A Helical Minibinder Against a Phage Phosphohydrolase

The surface covered by this binder was a mostly helical face of a phosphohydrolase from an unclassified Caudoviricetes virus, with hydrophobic side chains set among charged and polar ones. All structures and binding effects described here came from computation, and none was measured in an experiment.

Target sequence: MIDPKLITWVPEDWGEGKKYQPSQQAALCFRLALEIHAGEKYGNAPFSYHVRDVGEAVFSMVEKALPRDASFFLKALGYIHDAVEHHWECQTYLREMGVHPDLIDYANILGGKPYEGQMVMLKRRPVTRIVKVADSSRNLNASIETGEFGRIKKYSSNIEILTSGFRNKIEFLTEEL

Starting binder sequence: NEKEEAFDYLLKLVSNFFGKTEDDSFKKLLKKVKNKDPKAIKKVVKIIDKAVRKAIALILEFD

Folding the sequences together gives this model.
Amino acid sequence: MIDPKLITWVPEDWGEGKKYQPSQQAALCFRLALEIHAGEKYGNAPFSYHVRDVGEAVFSMVEKALPRDASFFLKALGYIHDAVEHHWECQTYLREMGVHPDLIDYANILGGKPYEGQMVMLKRRPVTRIVKVADSSRNLNASIETGEFGRIKKYSSNIEILTSGFRNKIEFLTEEL
Amino acid sequence: NEKEEAFDYLLKLVSNFFGKTEDDSFKKLLKKVKNKDPKAIKKVVKIIDKAVRKAIALILEFD
Repeated sequence: MIDPKLITWVPEDWGEGKKYQPSQQAALCFRLALEIHAGEKYGNAPFSYHVRDVGEAVFSMVEKALPRDASFFLKALGYIHDAVEHHWECQTYLREMGVHPDLIDYANILGGKPYEGQMVMLKRRPVTRIVKVADSSRNLNASIETGEFGRIKKYSSNIEILTSGFRNKIEFLTEEL
Repeated sequence: NEKEEAFDYLLKLVSNFFGKTEDDSFKKLLKKVKNKDPKAIKKVVKIIDKAVRKAIALILEFD
């Protein structure tokens, strides 16, 4: 478990009082993502399956290392990570429905149109780095399953960039093959 | 071609996580994935998931 004092990106009012309860915020973000992406597809499935998959994947990836409240912040962001990208007008709606303003800000950063150097910029913030690794991992796995070669290249490249900079500290996983 | 380039990127990504002693084993697995072997696809997806989880643990430790 990482020392909570080292987690600088959790808002001071997250989990404090009644307004921003972490598990409730994650449930709210999921419900709103279902609504925002209504009618959209991810391959042959509703787009909602993708946002659920990303939110649950990032939570699963971090929950043993982070305090539970911090893990719910990333889960919530995973659920809404594509909302602004697909529907930029939803930011006001998210705010009116009670989503934490920091979550909306991060979704805005994640939801920008593709540009050169985007993954390098996302890497500079722990929150966007982690969520985008999880997102890219789920998209890569789906792309391998469907044989979509352009997407395999894209998401492999995303993960390679987002996870760079500490490879000399990674223990090799040779026993996993 | 686009297919070969995509799998070169995937090989590079996995090689960065697993080191070079497993490269030939993973290359053989990728050949089966190119031929749409469902068992090989599931194994590659599982390998990537494990590698990504370890990478996130390192990000959390050093960020």

The 63-residue binder met the target with its first and third helices. Helix 1 lay along the target from F149 to T163, while helix 3 ran from target I144 and E145, past M61, to I130, F166 and I2. Each design was made from the parent sequence, the best one so far, and compared with it.

The first design carried K3->M, and computed binding went up. Both the lysine and the methionine at this helix 1 position rested against target F149. Methionine offers an aromatic ring a flexible, nonpolar partner without a terminal charge, which may explain the gain. This became the parent sequence.

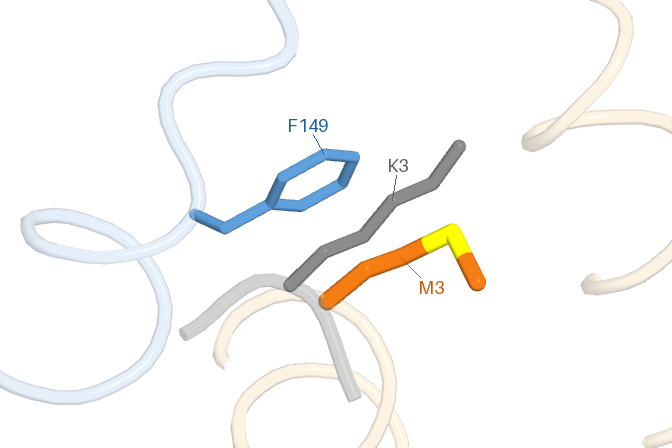
K3->M beside target F149, with the old side chain in gray, the new one in orange and target residues in blue. These views use one predicted model apiece and draw its polar contacts as dashes; the text goes by what most predictions agree on, which may be fewer bonds.

L10->Q and F17->N, both in helix 1, sent computed binding sharply down. Binder L10 had nestled among target L140, I144 and I152, which glutamine only grazed. Binder F17 had touched target I170, whereas asparagine found no lasting partner. Polar amides probably made poor substitutes for hydrophobic side chains, though the loss could not be divided between the mutations.

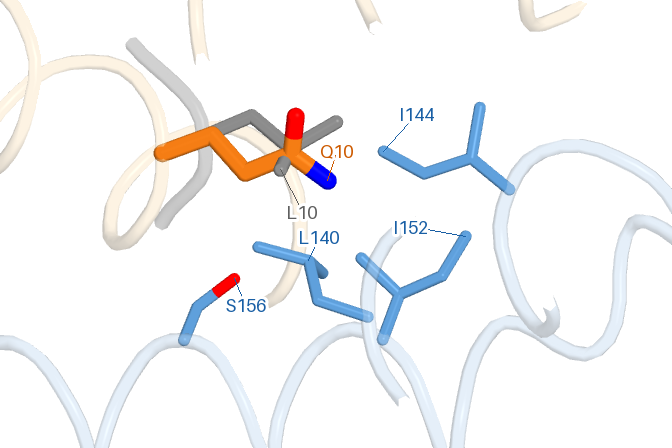
L10->Q with target L140, I144, I152 and S156.

With K12->R and D63->G, computed binding went up. Arginine in helix 1 kept the salt bridge that lysine had made to target E160. At the binder's C-terminus, glycine gave up the aspartate's salt bridge to target R129, while neighboring binder F62 gained contact with target F166. The contacts did not clearly explain the gain or assign it to either mutation. Both entered the parent sequence.

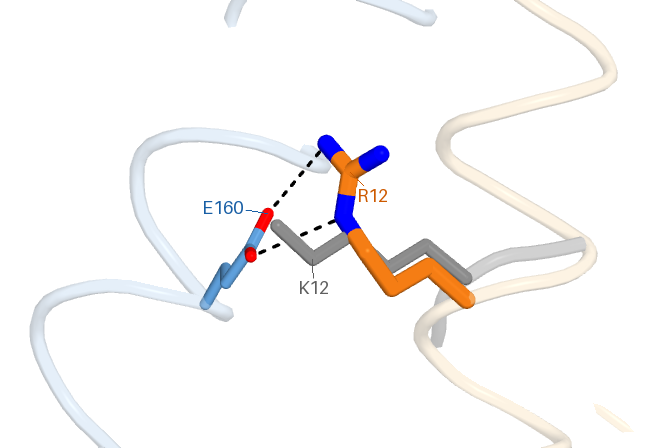
K12->R next to target E160.

E5->H left computed binding essentially unchanged. The helix 1 glutamate had formed a salt bridge with target K153, and histidine lay against that lysine without one. The charge pair therefore seemed dispensable, as solvent-exposed pairs often are. The parent sequence kept E5.

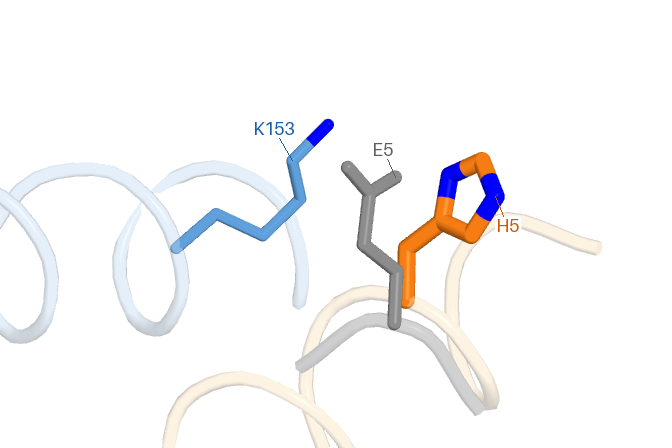
E5->H next to target K153.

After R12->Q, computed binding held steady. Glutamine lost the salt bridge to target E160 and hardly reached it, but binder N16 gained a hydrogen bond to the same glutamate, perhaps compensating. A positive charge at binder position 12 did not appear necessary, although R12 stayed.

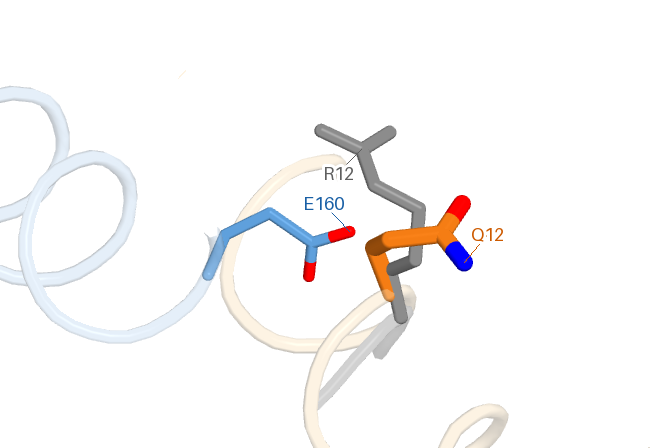
R12->Q with target E160.

The next design combined R53->T and E61->I in helix 3, with no real change in computed binding. Binder R53 had hydrogen-bonded to target S60, including its backbone, and leaned on target M61; threonine only brushed M61. Binder position 61 stayed on the fringe, near target I2. Neither mutation was kept.

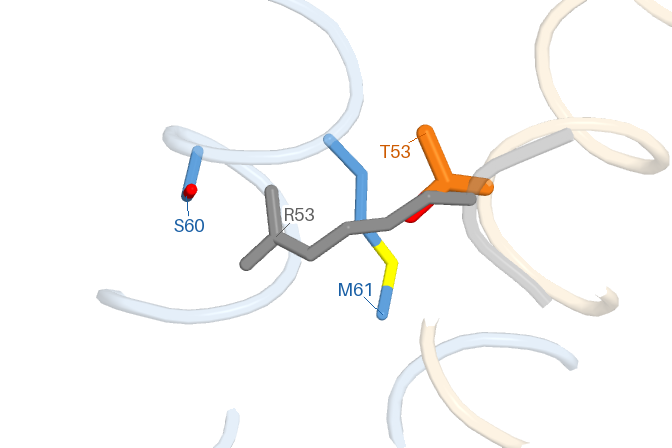
R53->T with target S60 and M61.

G63->A made little difference to computed binding. The binder's terminal glycine had been in faint contact with target R129 and F166, and alanine just reached R129. An extra methyl group apparently had little to do here, and glycine remained.

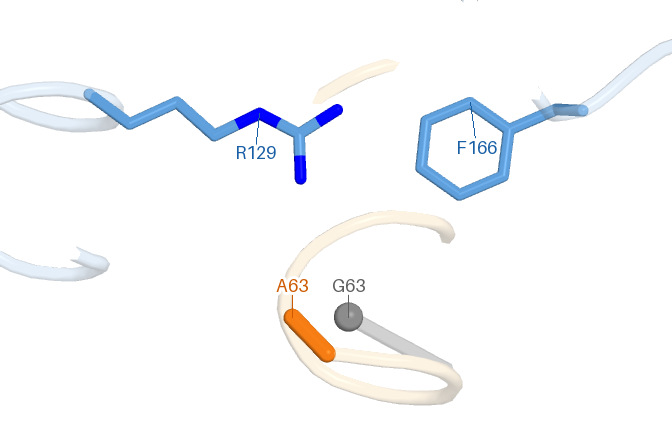
G63->A near target R129 and F166.

L60->E, near the end of helix 3, drove computed binding far down. The leucine had fitted against target I2, V62 and L66, but glutamate held no stable contact. The binder shifted, its I56 and I59 losing target I130 and its L58 losing target F166. Burying a carboxylate among nonpolar groups is costly, which probably dislodged this end of the helix. Here a single mutation accounted for the whole loss.

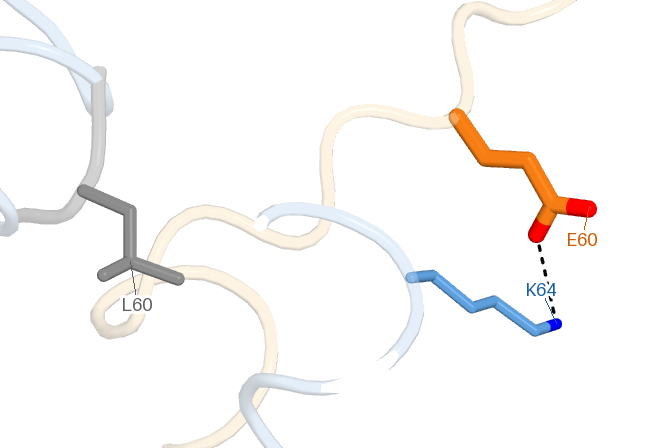
L60->E with target K64, the old binder laid onto the new pose.

Computed binding for V45->I with L58->M, both in helix 3, was about level with the parent sequence. Isoleucine kept valine's contacts with target N141 and I144 and also reached E145, while methionine took over leucine's place against target F166. These conservative hydrophobic exchanges seemed tolerated, but were not adopted.

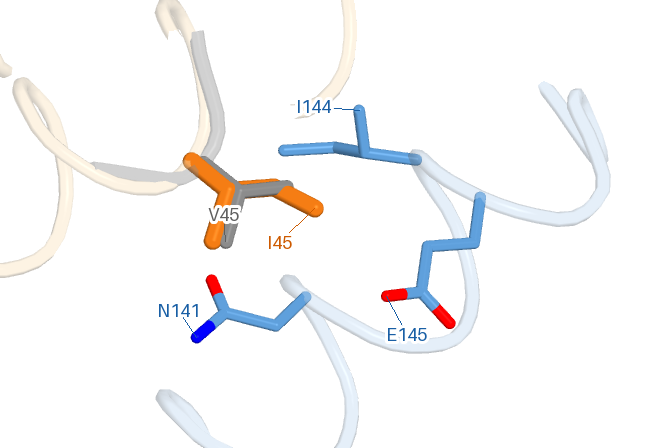
V45->I with target N141, I144 and E145.

When R12->Y was paired with A55->H, computed binding went down steeply. Tyrosine lost the salt bridge to target E160. In helix 3, alanine had sat against target T163, and the larger histidine met both T163 and I170, while binder L10 lost target L140 and binder V44 lost target I144. Since glutamine had already shown the salt bridge to be expendable, crowding by histidine was the likelier cause, though an effect of the bulky tyrosine could not be excluded.

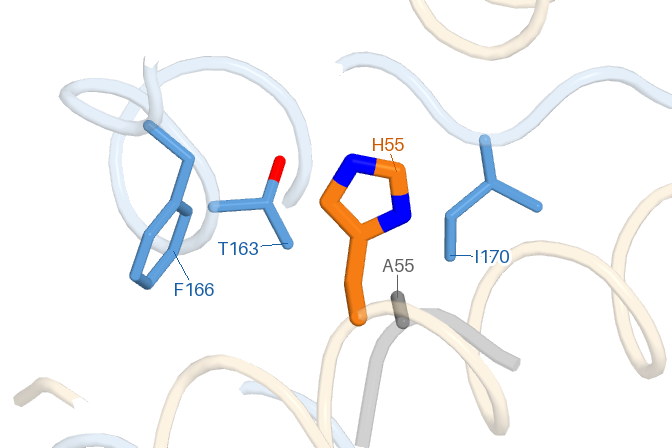
A55->H with target T163, F166 and I170.

E5->Q together with G63->M did not appreciably move computed binding. Glutamine replaced the salt bridge to target K153 with a hydrogen bond, and methionine extended from the binder's end to target P126. Both positions looked permissive, and the parent sequence was retained.

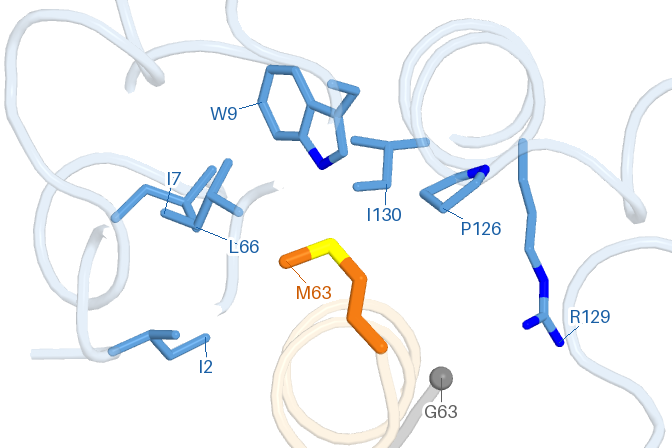
G63->M with target I2, I7, W9, L66, P126, R129 and I130.

The design with L10->V and L60->Q saw computed binding go down. Valine, shorter than leucine, only skimmed target L140 and I152 and no longer reached I144. Glutamine still met target I2 and V62 but lost L66. Too little reach at one site and too much polarity at the other were plausible causes, but their shares were unknown.

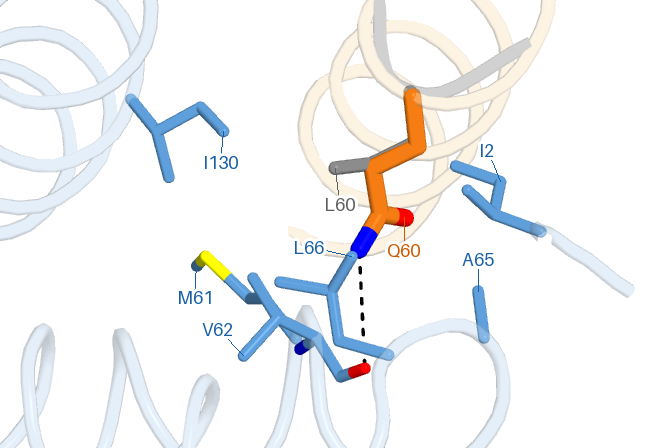
L60->Q with target I2, M61, V62, A65, L66 and I130.

Y9->K and R12->K in helix 1 gave much the same computed binding as the parent sequence. Tyrosine had lain across target K153, S156 and S157. The lysine replacing it kept S156, hydrogen-bonded to S157 and formed a salt bridge with E160, to which binder K12 also paired. The added polar interactions brought no net benefit, and the design was set aside.

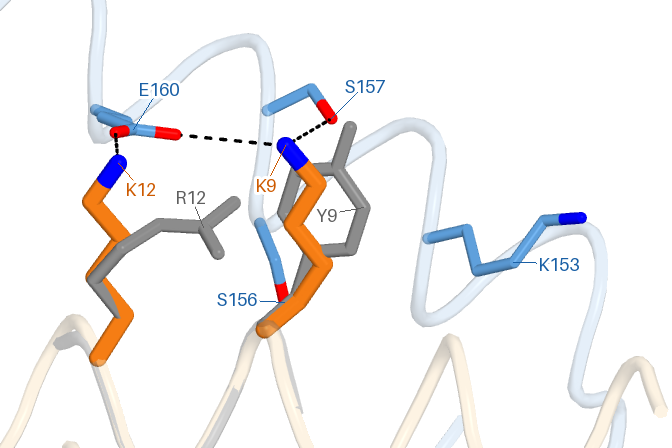
Y9->K and R12->K with target K153, S156, S157 and E160.

With R53->L and E61->L, computed binding stayed where it was. Binder L53 retained contact with target M61 but could not hydrogen-bond to S60, and binder L61 lightly touched target I2, L6 and L173. As with threonine earlier, the arginine's hydrogen bonds appeared replaceable. Neither leucine was carried forward.

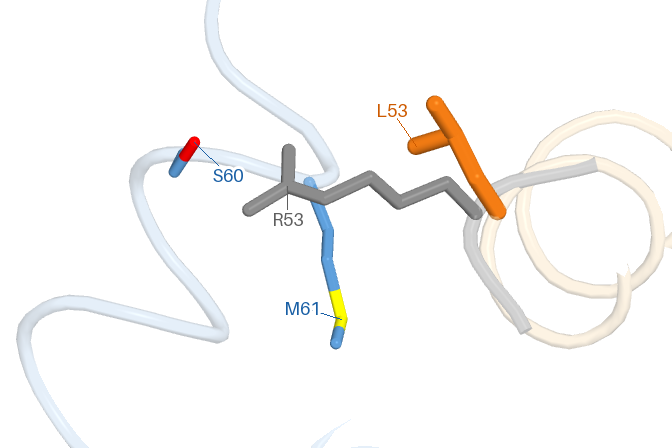
R53->L with target S60 and M61.

Y9->A had no clear effect on computed binding. Removing the ring gave up target K153 and S157 and left only a slight touch on S156, while binder L13 gained contact with target E160. The tyrosine apparently added little by covering this polar stretch, but it stayed in the parent sequence.

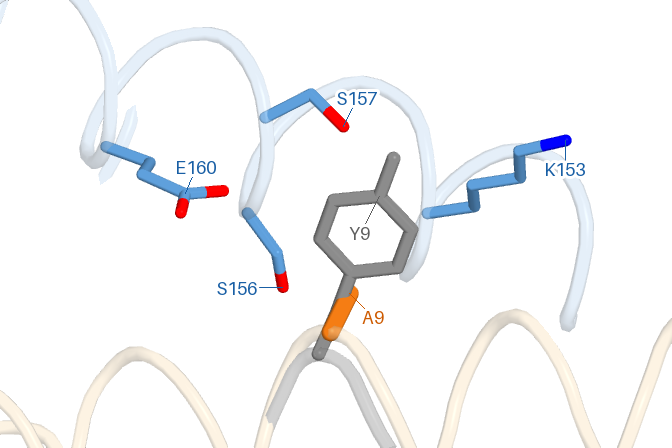
Y9->A with target K153, S156, S157 and E160.

M3->W and L58->W brought computed binding down. Binder W3 still met target F149, and binder W58 met target G165 as well as F166. The binder moved, however, and its I59 and F62 both lost F166. The large ring at position 58 may have displaced those neighbors, though the tryptophan at position 3 could also have contributed.

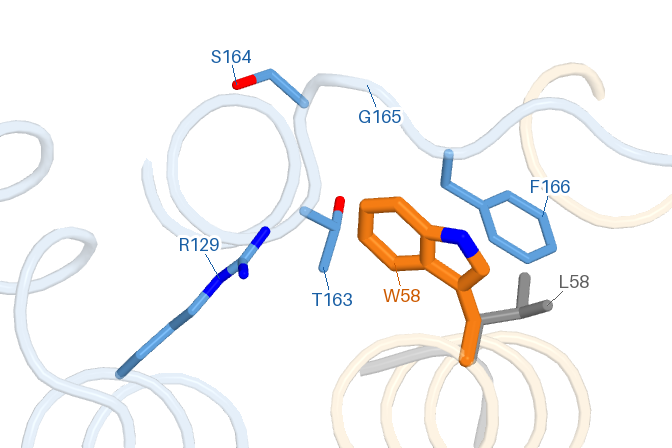
L58->W with target R129, T163, S164, G165 and F166.

Following I56->V in helix 3, computed binding was roughly the same. Isoleucine had reached target M61, I130 and V133, whereas valine kept only M61. A slightly smaller hydrophobic residue seemed sufficient despite the lost contacts. I56 was retained.

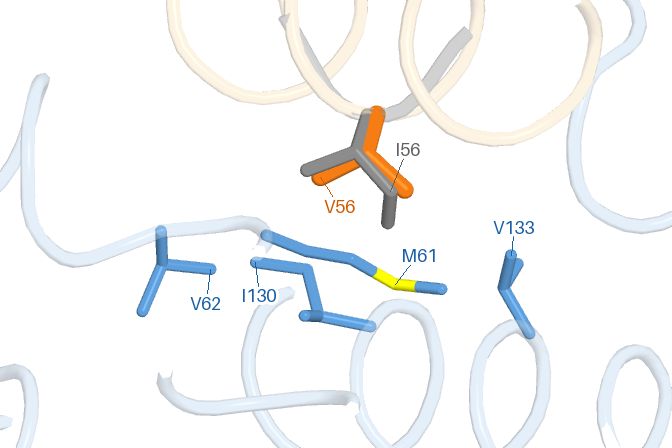
I56->V with target M61, V62, I130 and V133.

I48->L, also in helix 3, produced no meaningful change in computed binding. Both isomers sat only loosely against target L140, N141 and I144, so the different branching did not tighten the fit. The parent sequence again stood.

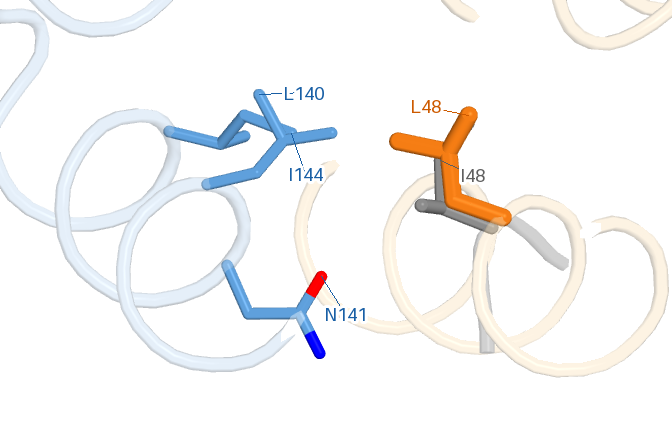
I48->L with target L140, N141 and I144.

The best design overall therefore carried K3->M, K12->R and D63->G. Its computed binding was up from the start, and its interface was predicted with confidence.

Final binder sequence: NEMEEAFDYLLRLVSNFFGKTEDDSFKKLLKKVKNKDPKAIKKVVKIIDKAVRKAIALILEFG

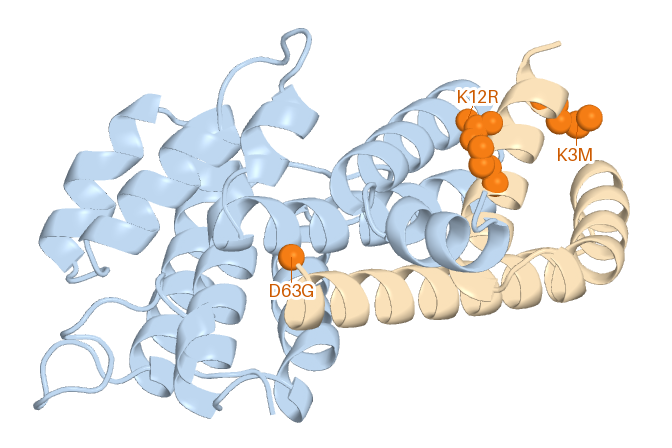
The final complex, with the target in pale blue, the binder in pale orange and the side chains that differ from the start as orange spheres.

The predictions favored a binder that covered the target's hydrophobic patches with nonpolar side chains of fitting size. The clearest case was leucine at binder position 60, against target I2, V62 and L66. Leucine at binder position 10, against target L140, I144 and I152, also looked important, although it was only changed alongside other mutations. Methionine was preferred to lysine at binder position 3, beside target F149. Binder L58, I59 and F62 gathered around target F166, and binder A55 and F17 met target T163, where the small alanine and the hydrophobic phenylalanine were the safer choices.

The polar contacts were more forgiving. Binder positions 5, 9, 12 and 53 could give up interactions with target K153, S157, E160 and S60 at little predicted cost, and position 63 accepted uncharged residues of varied size. The predictions argued most directly against a negative charge at binder position 60. On the weaker evidence of paired mutations, they also disfavored polar residues at binder positions 10, 17 and 60, a shortened side chain at 10, and bulky rings at 55 and 58.